# Nanobody variants against an ABM domain-containing protein from Comamonadaceae

Target sequence: MRAVMVRYRVKPEMAAENERLVRAVYAELQAVKPAGLSYQTHKLADGVSFVHVAMYGDGVLESPLPGLTAFKAFTADIKARCDELPVTQELQPIGFFSSLS

Starting nanobody, numbered sequentially: QVQLVESGGGSVQAGGSLRLSCAASGYTSSIRAMGWFRQAPGKEREGVAALSTRSGNPYYADSVKGRFTVSLDNAKNTVYLQMNSLKPEDTALYYCAAQGYILFDYLEDVFYKYWGQGTQVTVSA

All structures were computed, and the effect of each replacement on binding was inferred from those predictions rather than measured.

## 1. F104E/D105N

In the binder's CDR3, F104 lay against the target's V4, V6, A54, L65 and F71, while D105 hydrogen-bonded to target T75. Replacing them with glutamate and asparagine was predicted to weaken binding, and the starting design remained the incumbent, or best so far. The variant could not be placed reliably on the target, so its contacts were unknown. Burying a charge among nonpolar side chains was a plausible cause.

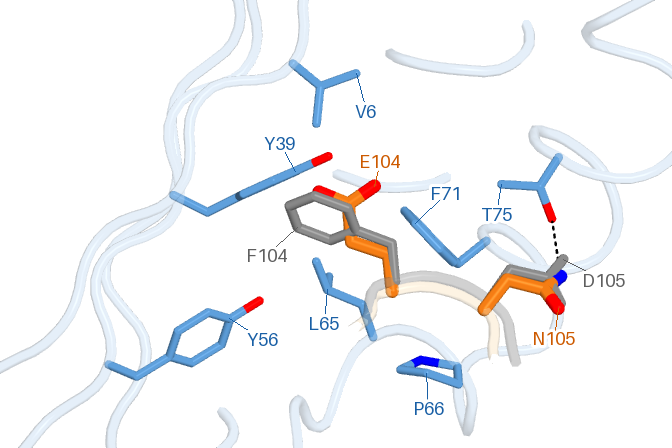
F104E/D105N near target V6, L65, F71 and T75, with old side chains in gray, new ones in orange and target residues in blue. Dashes in these pictures mark polar contacts in a single prediction; the discussion ignores those that don't recur across predictions.

## 2. I102D/F104W

Binder I102, also in CDR3, touched the target's R2, Y56, E62 and S63, and F104 occupied the nonpolar site. With aspartate and tryptophan in their places, the nanobody was predicted to bind far better and became the incumbent.

D102 formed a salt bridge with target R2 and a hydrogen bond to the S63 backbone. W104 reached the target's V6, Y8, H52, F71, F74, T75 and I78, spanning strand and helix residues. Charge pairing and fuller burial of a large ring probably contributed, although their shares could not be separated.

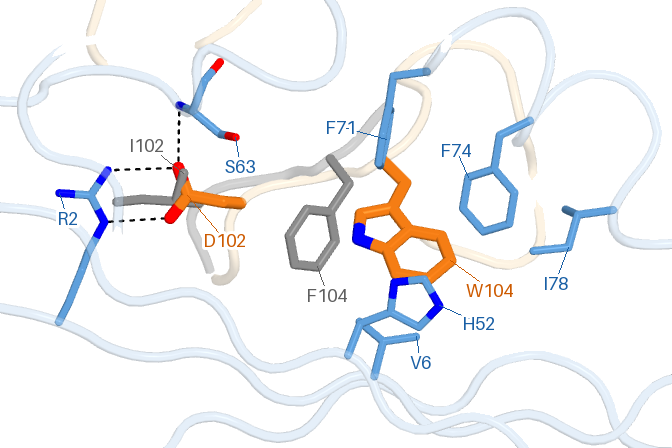
I102D/F104W with target R2, V6, H52, S63, F71, F74 and I78.

## 3. R32E/S55G

Binder R32 in CDR1 rested against target R2, despite their like charges, and hydrogen-bonded to the backbone of target L61. S55 in CDR2 hydrogen-bonded to target E62. R32E/S55G was predicted to weaken binding sharply and was discarded.

E32 made no stable contact, G55 only grazed E62, and binder S52, N57 and Y106 lost interactions with that glutamate. The arginine's reach and backbone bond may have outweighed any repulsion, though glycine could also have loosened CDR2.

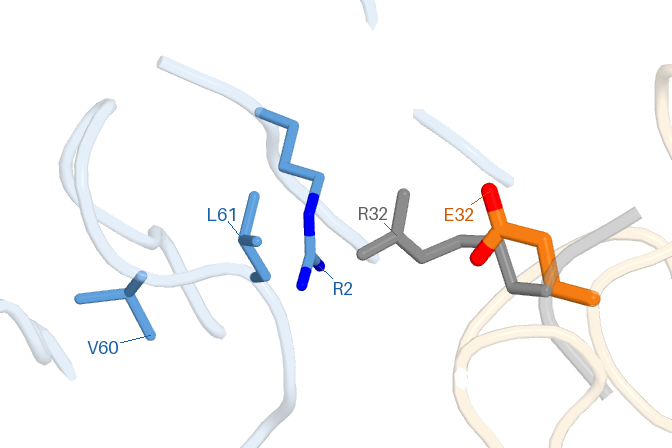
R32E with target R2, V60 and L61.

## 4. Y59R/L103N

Y59, in the binder's CDR2, hydrogen-bonded to target E62, whereas L103 in CDR3 only brushed target P66. Arginine and asparagine at these positions left predicted binding about the same, and the incumbent stood. R59 made a salt bridge with E62, but binder Y106 lost its hold on that residue, so one interaction may have offset the other. N103 remained peripheral.

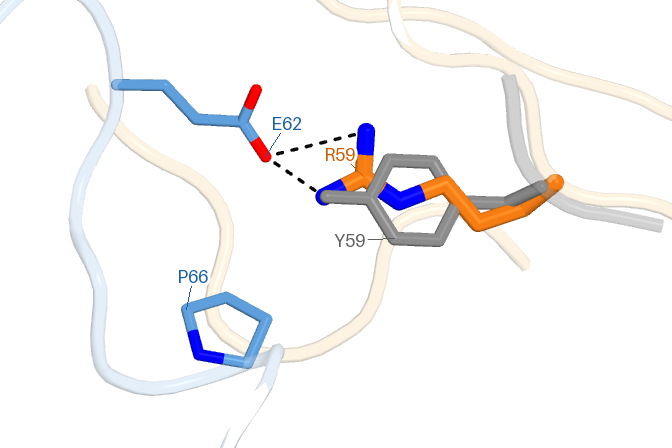
Y59R with target E62 and P66.

## 5. N57H/Y59W

Binder N57 and Y59, both in CDR2, each hydrogen-bonded to target E62. The N57H/Y59W variant was predicted to bind about as well as the incumbent and was not retained. Both bonds disappeared, but W59 settled against the target's P66 and K72, and binder S52 gained a bond to E62. The partners of this glutamate appeared partly interchangeable.

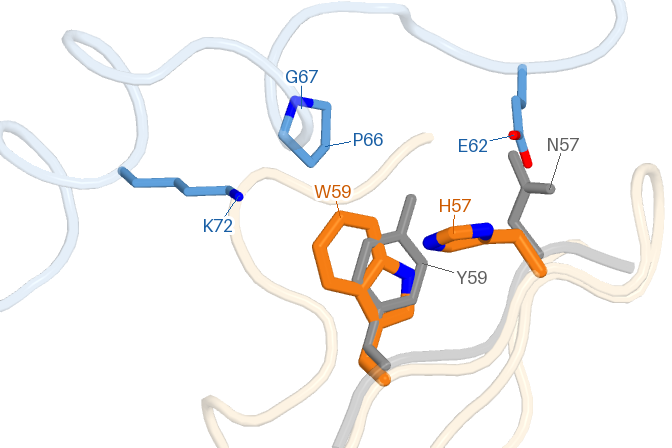
N57H/Y59W with target E62, P66 and K72.

## 6. S55D/Y101A

Binder S55 bonded to target E62, and Y101 in CDR3 lay across the target's strand residues T88 and E90. S55D/Y101A made little difference to predicted binding, leaving the incumbent in place. D55 put a like charge beside E62, perhaps compensated by a new salt bridge from binder R32 to that residue. A101 touched target V4 and E90, suggesting that a ring was unnecessary there.

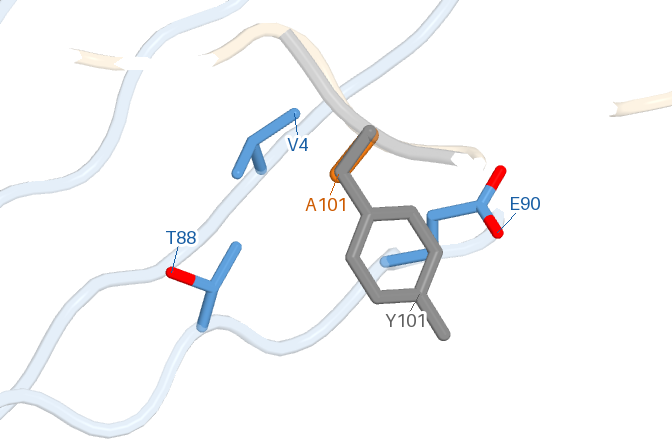
Y101A with target V4, T88 and E90.

## 7. Y101S/D102S

Serine replaced both binder Y101, which contacted target T88 and E90, and D102, which paired with target R2. The variant was predicted to bind worse and was set aside. S101 made only glancing contacts, and S102 hydrogen-bonded to target Y56 but could not form the salt bridge. Because a small residue had been tolerated at 101, the lost charge was the likelier cause, although serine's polarity at 101 may have contributed.

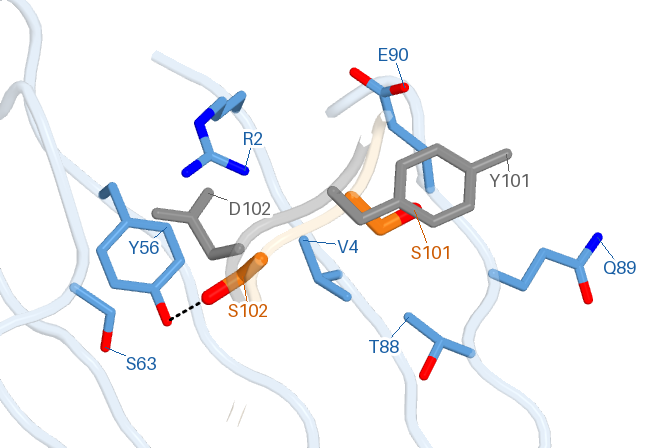
Y101S/D102S with target R2, Y56, T88 and E90.

## 8. R54W/D102K

R54, in the binder's CDR2, leaned on target L61, while D102 bridged to target R2. Introducing tryptophan and lysine was predicted to weaken binding greatly, so neither was kept. W54 preserved the L61 contact. K102 lay along the target's Y56, V60, E62 and S63 without engaging R2, and binder R32 also stopped touching R2. Reversing the charge near that arginine was the probable cause.

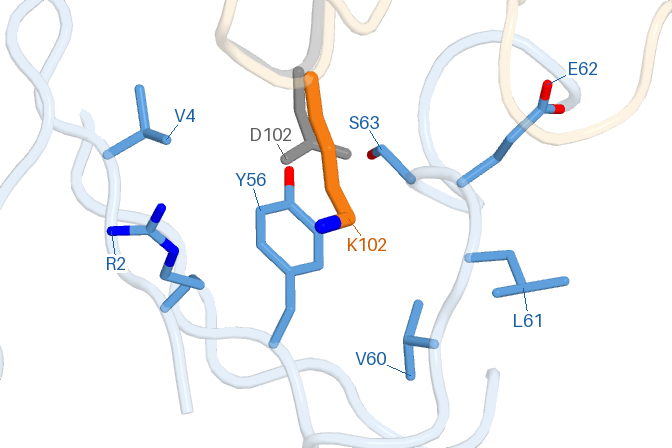
D102K with target R2, Y56, V60, E62 and S63.

## 9. S55T/Y101L

Threonine replaced binder S55, a hydrogen-bond partner of target E62, and leucine replaced Y101, which covered target T88 and E90. This pair was predicted to strengthen binding, and the variant became the incumbent.

T55 kept the hydrogen bond while fitting more closely against E62, and L101 contacted target Q89 as well as T88 and E90. Threonine's extra methyl group and leucine's branched chain may each have improved the fit, but neither was tested alone.

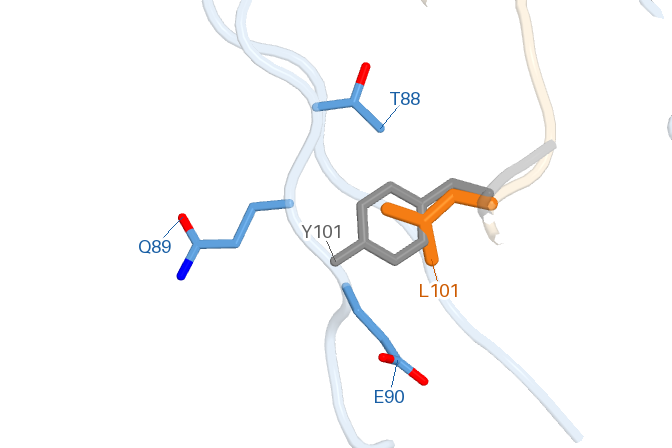
Y101L with target T88, Q89 and E90.

## 10. Y106H/F111T

In the binder's CDR3, Y106 hydrogen-bonded to target E62 and lay against both E62 and P66, while F111 rested on target P86. Predicted binding was far worse with histidine and threonine there, and the incumbent was retained. H106 scarcely reached E62, T111 had no persistent partner, and binder W104 lost contact with target Y8 and H52. The two original rings may have helped to seat the whole loop.

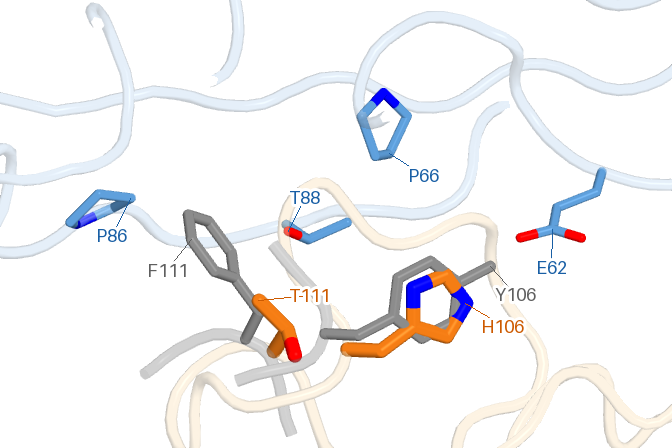
Y106H/F111T with target E62, P66 and P86.

## 11. L103Q/D105N

Binder L103 and D105 made only marginal contact with target P66 and T75, respectively. L103Q/D105N was predicted to leave binding essentially unchanged and was not adopted. N105 gained a hydrogen bond to T75, but binder E108 lost its salt bridge with target K79, and Q103 stayed at the margin. Tolerance of D105N here pointed to F104E as the main liability in variant 1.

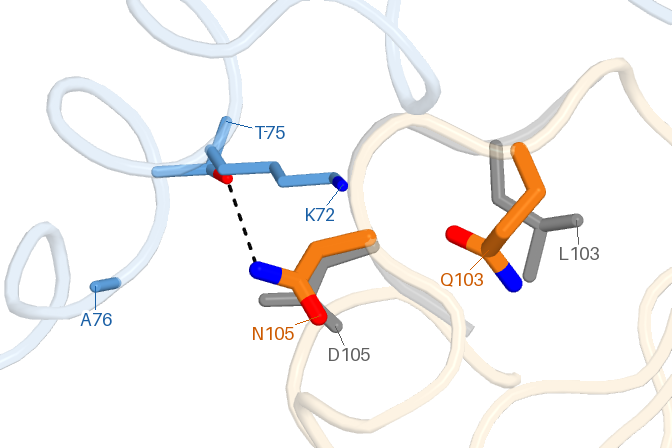
L103Q/D105N with target K72, T75 and A76.

## 12. Y59R/W104L

Binder Y59 bonded to target E62, and W104 filled the pocket lined by the target's V6, Y8, F71, F74 and I78. With arginine and leucine substituted, the variant was predicted to bind much worse and was rejected. R59 again paired with E62, whereas L104 left the pocket and merely grazed target P66. Since Y59R had been tolerated in variant 4, the loss probably arose at 104, where leucine seemed too small to anchor the loop.

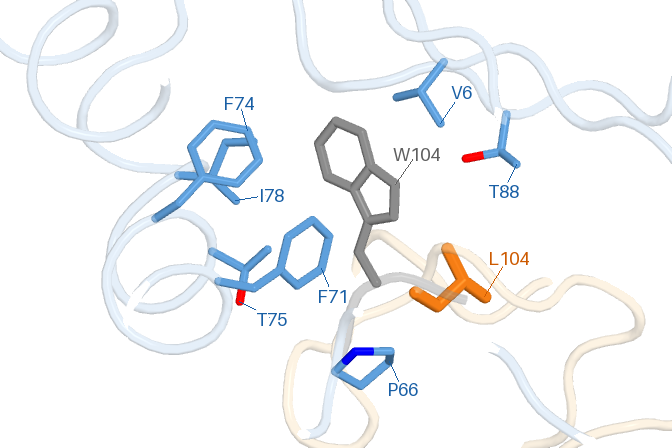
W104L with target V6, P66, F71, F74 and I78.

## 13. D105E/Y106L

Binder D105 lightly touched target T75, and Y106 engaged target E62 and P66. D105E/Y106L was predicted to weaken binding substantially and did not displace the incumbent. E105 lay against T75, but L106 hardly touched E62, and binder R32 and R54 lost their contacts with target L61. Leucine lacked both the ring and the hydroxyl of tyrosine, which probably explained much of the loss.

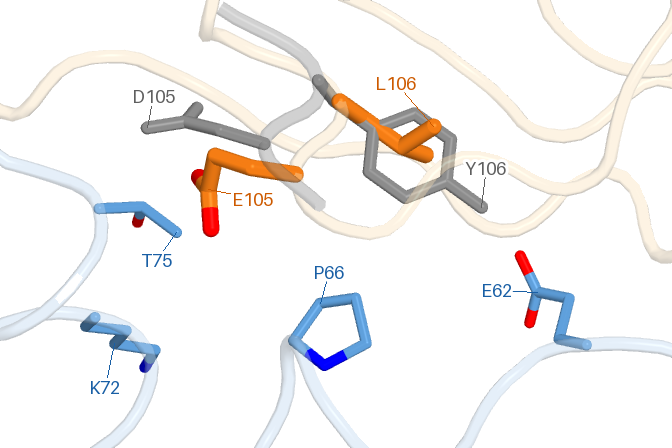
D105E/Y106L with target E62, P66 and T75.

## 14. S52N/T55V

In the binder's CDR2, S52 and T55 both touched target E62, with T55 also donating a hydrogen bond. Asparagine and valine in their places had no clear effect on predicted binding and were not carried forward. N52 maintained its contact, and V55 lay against target L61 and E62. Added nonpolar contact may have made up for the missing hydroxyl.

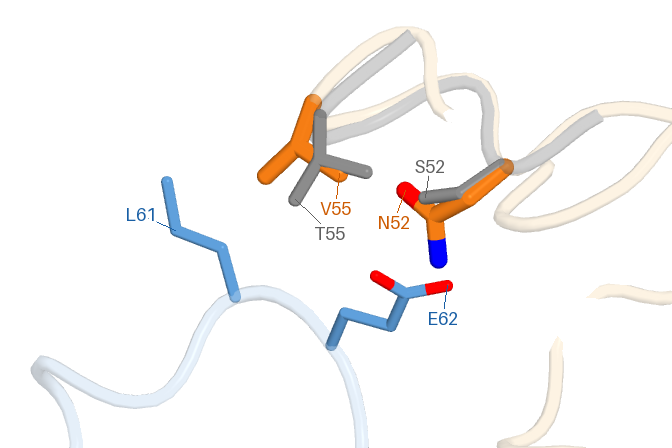
S52N/T55V with target L61 and E62.

## 15. R54V/D102Y

Binder R54 contacted target L61, and D102 formed the salt bridge with target R2. R54V/D102Y was predicted to bind worse than the incumbent, which was kept. V54 still touched L61. Y102 spread over the target's R2, Y56, V60, E62 and S63 and bonded to the V60 backbone, while binder L101 lost target T88 and Q89. Broader contact apparently could not substitute for the charge pair.

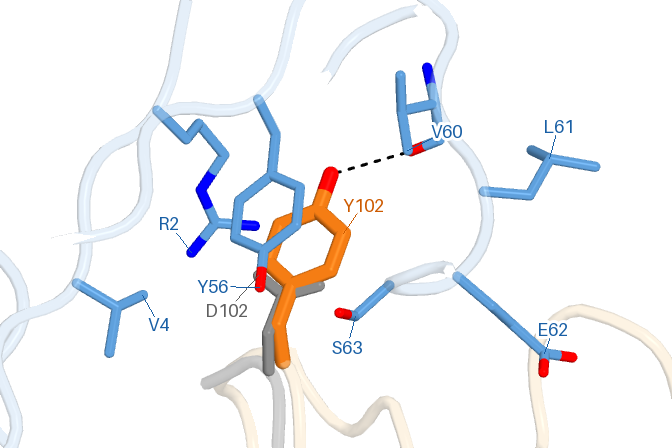
D102Y with target R2, Y56, V60, E62 and S63.

## 16. L103S/Y106D

Serine replaced binder L103, at the edge of target P66, and aspartate replaced Y106, which held target E62 and P66. The pair was predicted to weaken binding severely and was dropped. S103 remained marginal, while D106 had no lasting contact. Other replacements at 103 had been tolerated, which implicated Y106D: aspartate was short and probably repelled by E62.

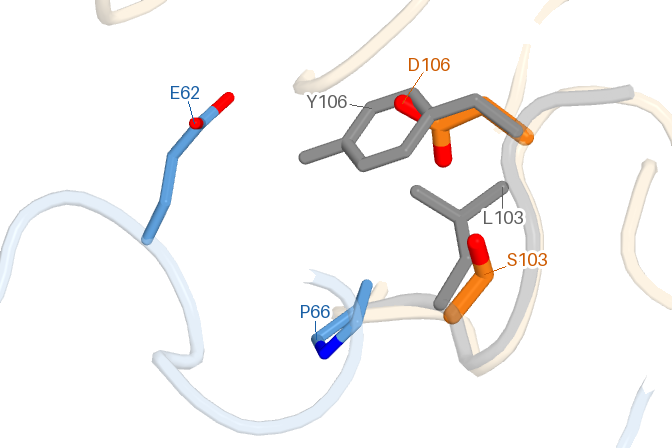
L103S/Y106D with target E62 and P66.

## 17. L101P/V110Y

In the binder's CDR3, L101 covered target T88, Q89 and E90, and V110 touched target K79, L85 and P86. Proline and tyrosine gave about the same predicted binding, so the incumbent stayed. P101 contacted target V4, T88 and E90, and Y110 kept valine's partners. Binder E108 and D109 both lost their salt bridges with K79, suggesting that these were not essential.

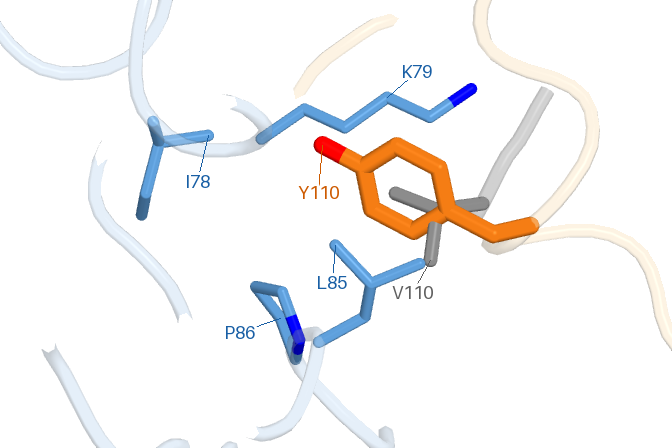
V110Y with target I78, K79, L85 and P86.

## The final design and the target's preferences

Variant 9 was the best overall, carrying S55T/Y101L/I102D/F104W. Its interface was modelled with confidence, and it was predicted to bind far better than the starting nanobody.

Final sequence: QVQLVESGGGSVQAGGSLRLSCAASGYTSSIRAMGWFRQAPGKEREGVAALSTRTGNPYYADSVKGRFTVSLDNAKNTVYLQMNSLKPEDTALYYCAAQGLDLWDYLEDVFYKYWGQGTQVTVSA

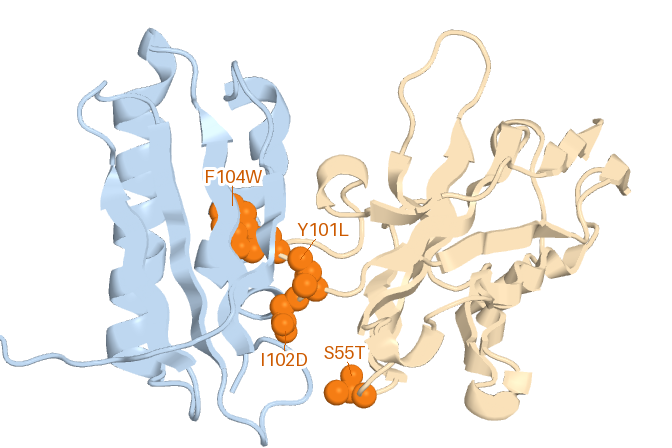
The final complex, with the target in pale blue, the binder in pale orange and side chains that differ from the start as orange spheres.

Although every variant combined two replacements, the predictions consistently favored three CDR3 features: a large aromatic residue, preferably tryptophan, at 104 in the target's V6/F71/F74 pocket; aspartate at 102 opposite target R2; and tyrosine at 106 against target E62 and P66. They also favored threonine at 55 together with leucine at 101 and, less certainly, keeping R32 and F111. Binder positions 52, 57, 59, 103, 105 and 110 tolerated the alternatives seen in the neutral variants.

On these predictions, a binder should avoid a charged or smaller side chain at 104, a neutral or positive one at 102, an acidic one at 32, and the loss of tyrosine at 106.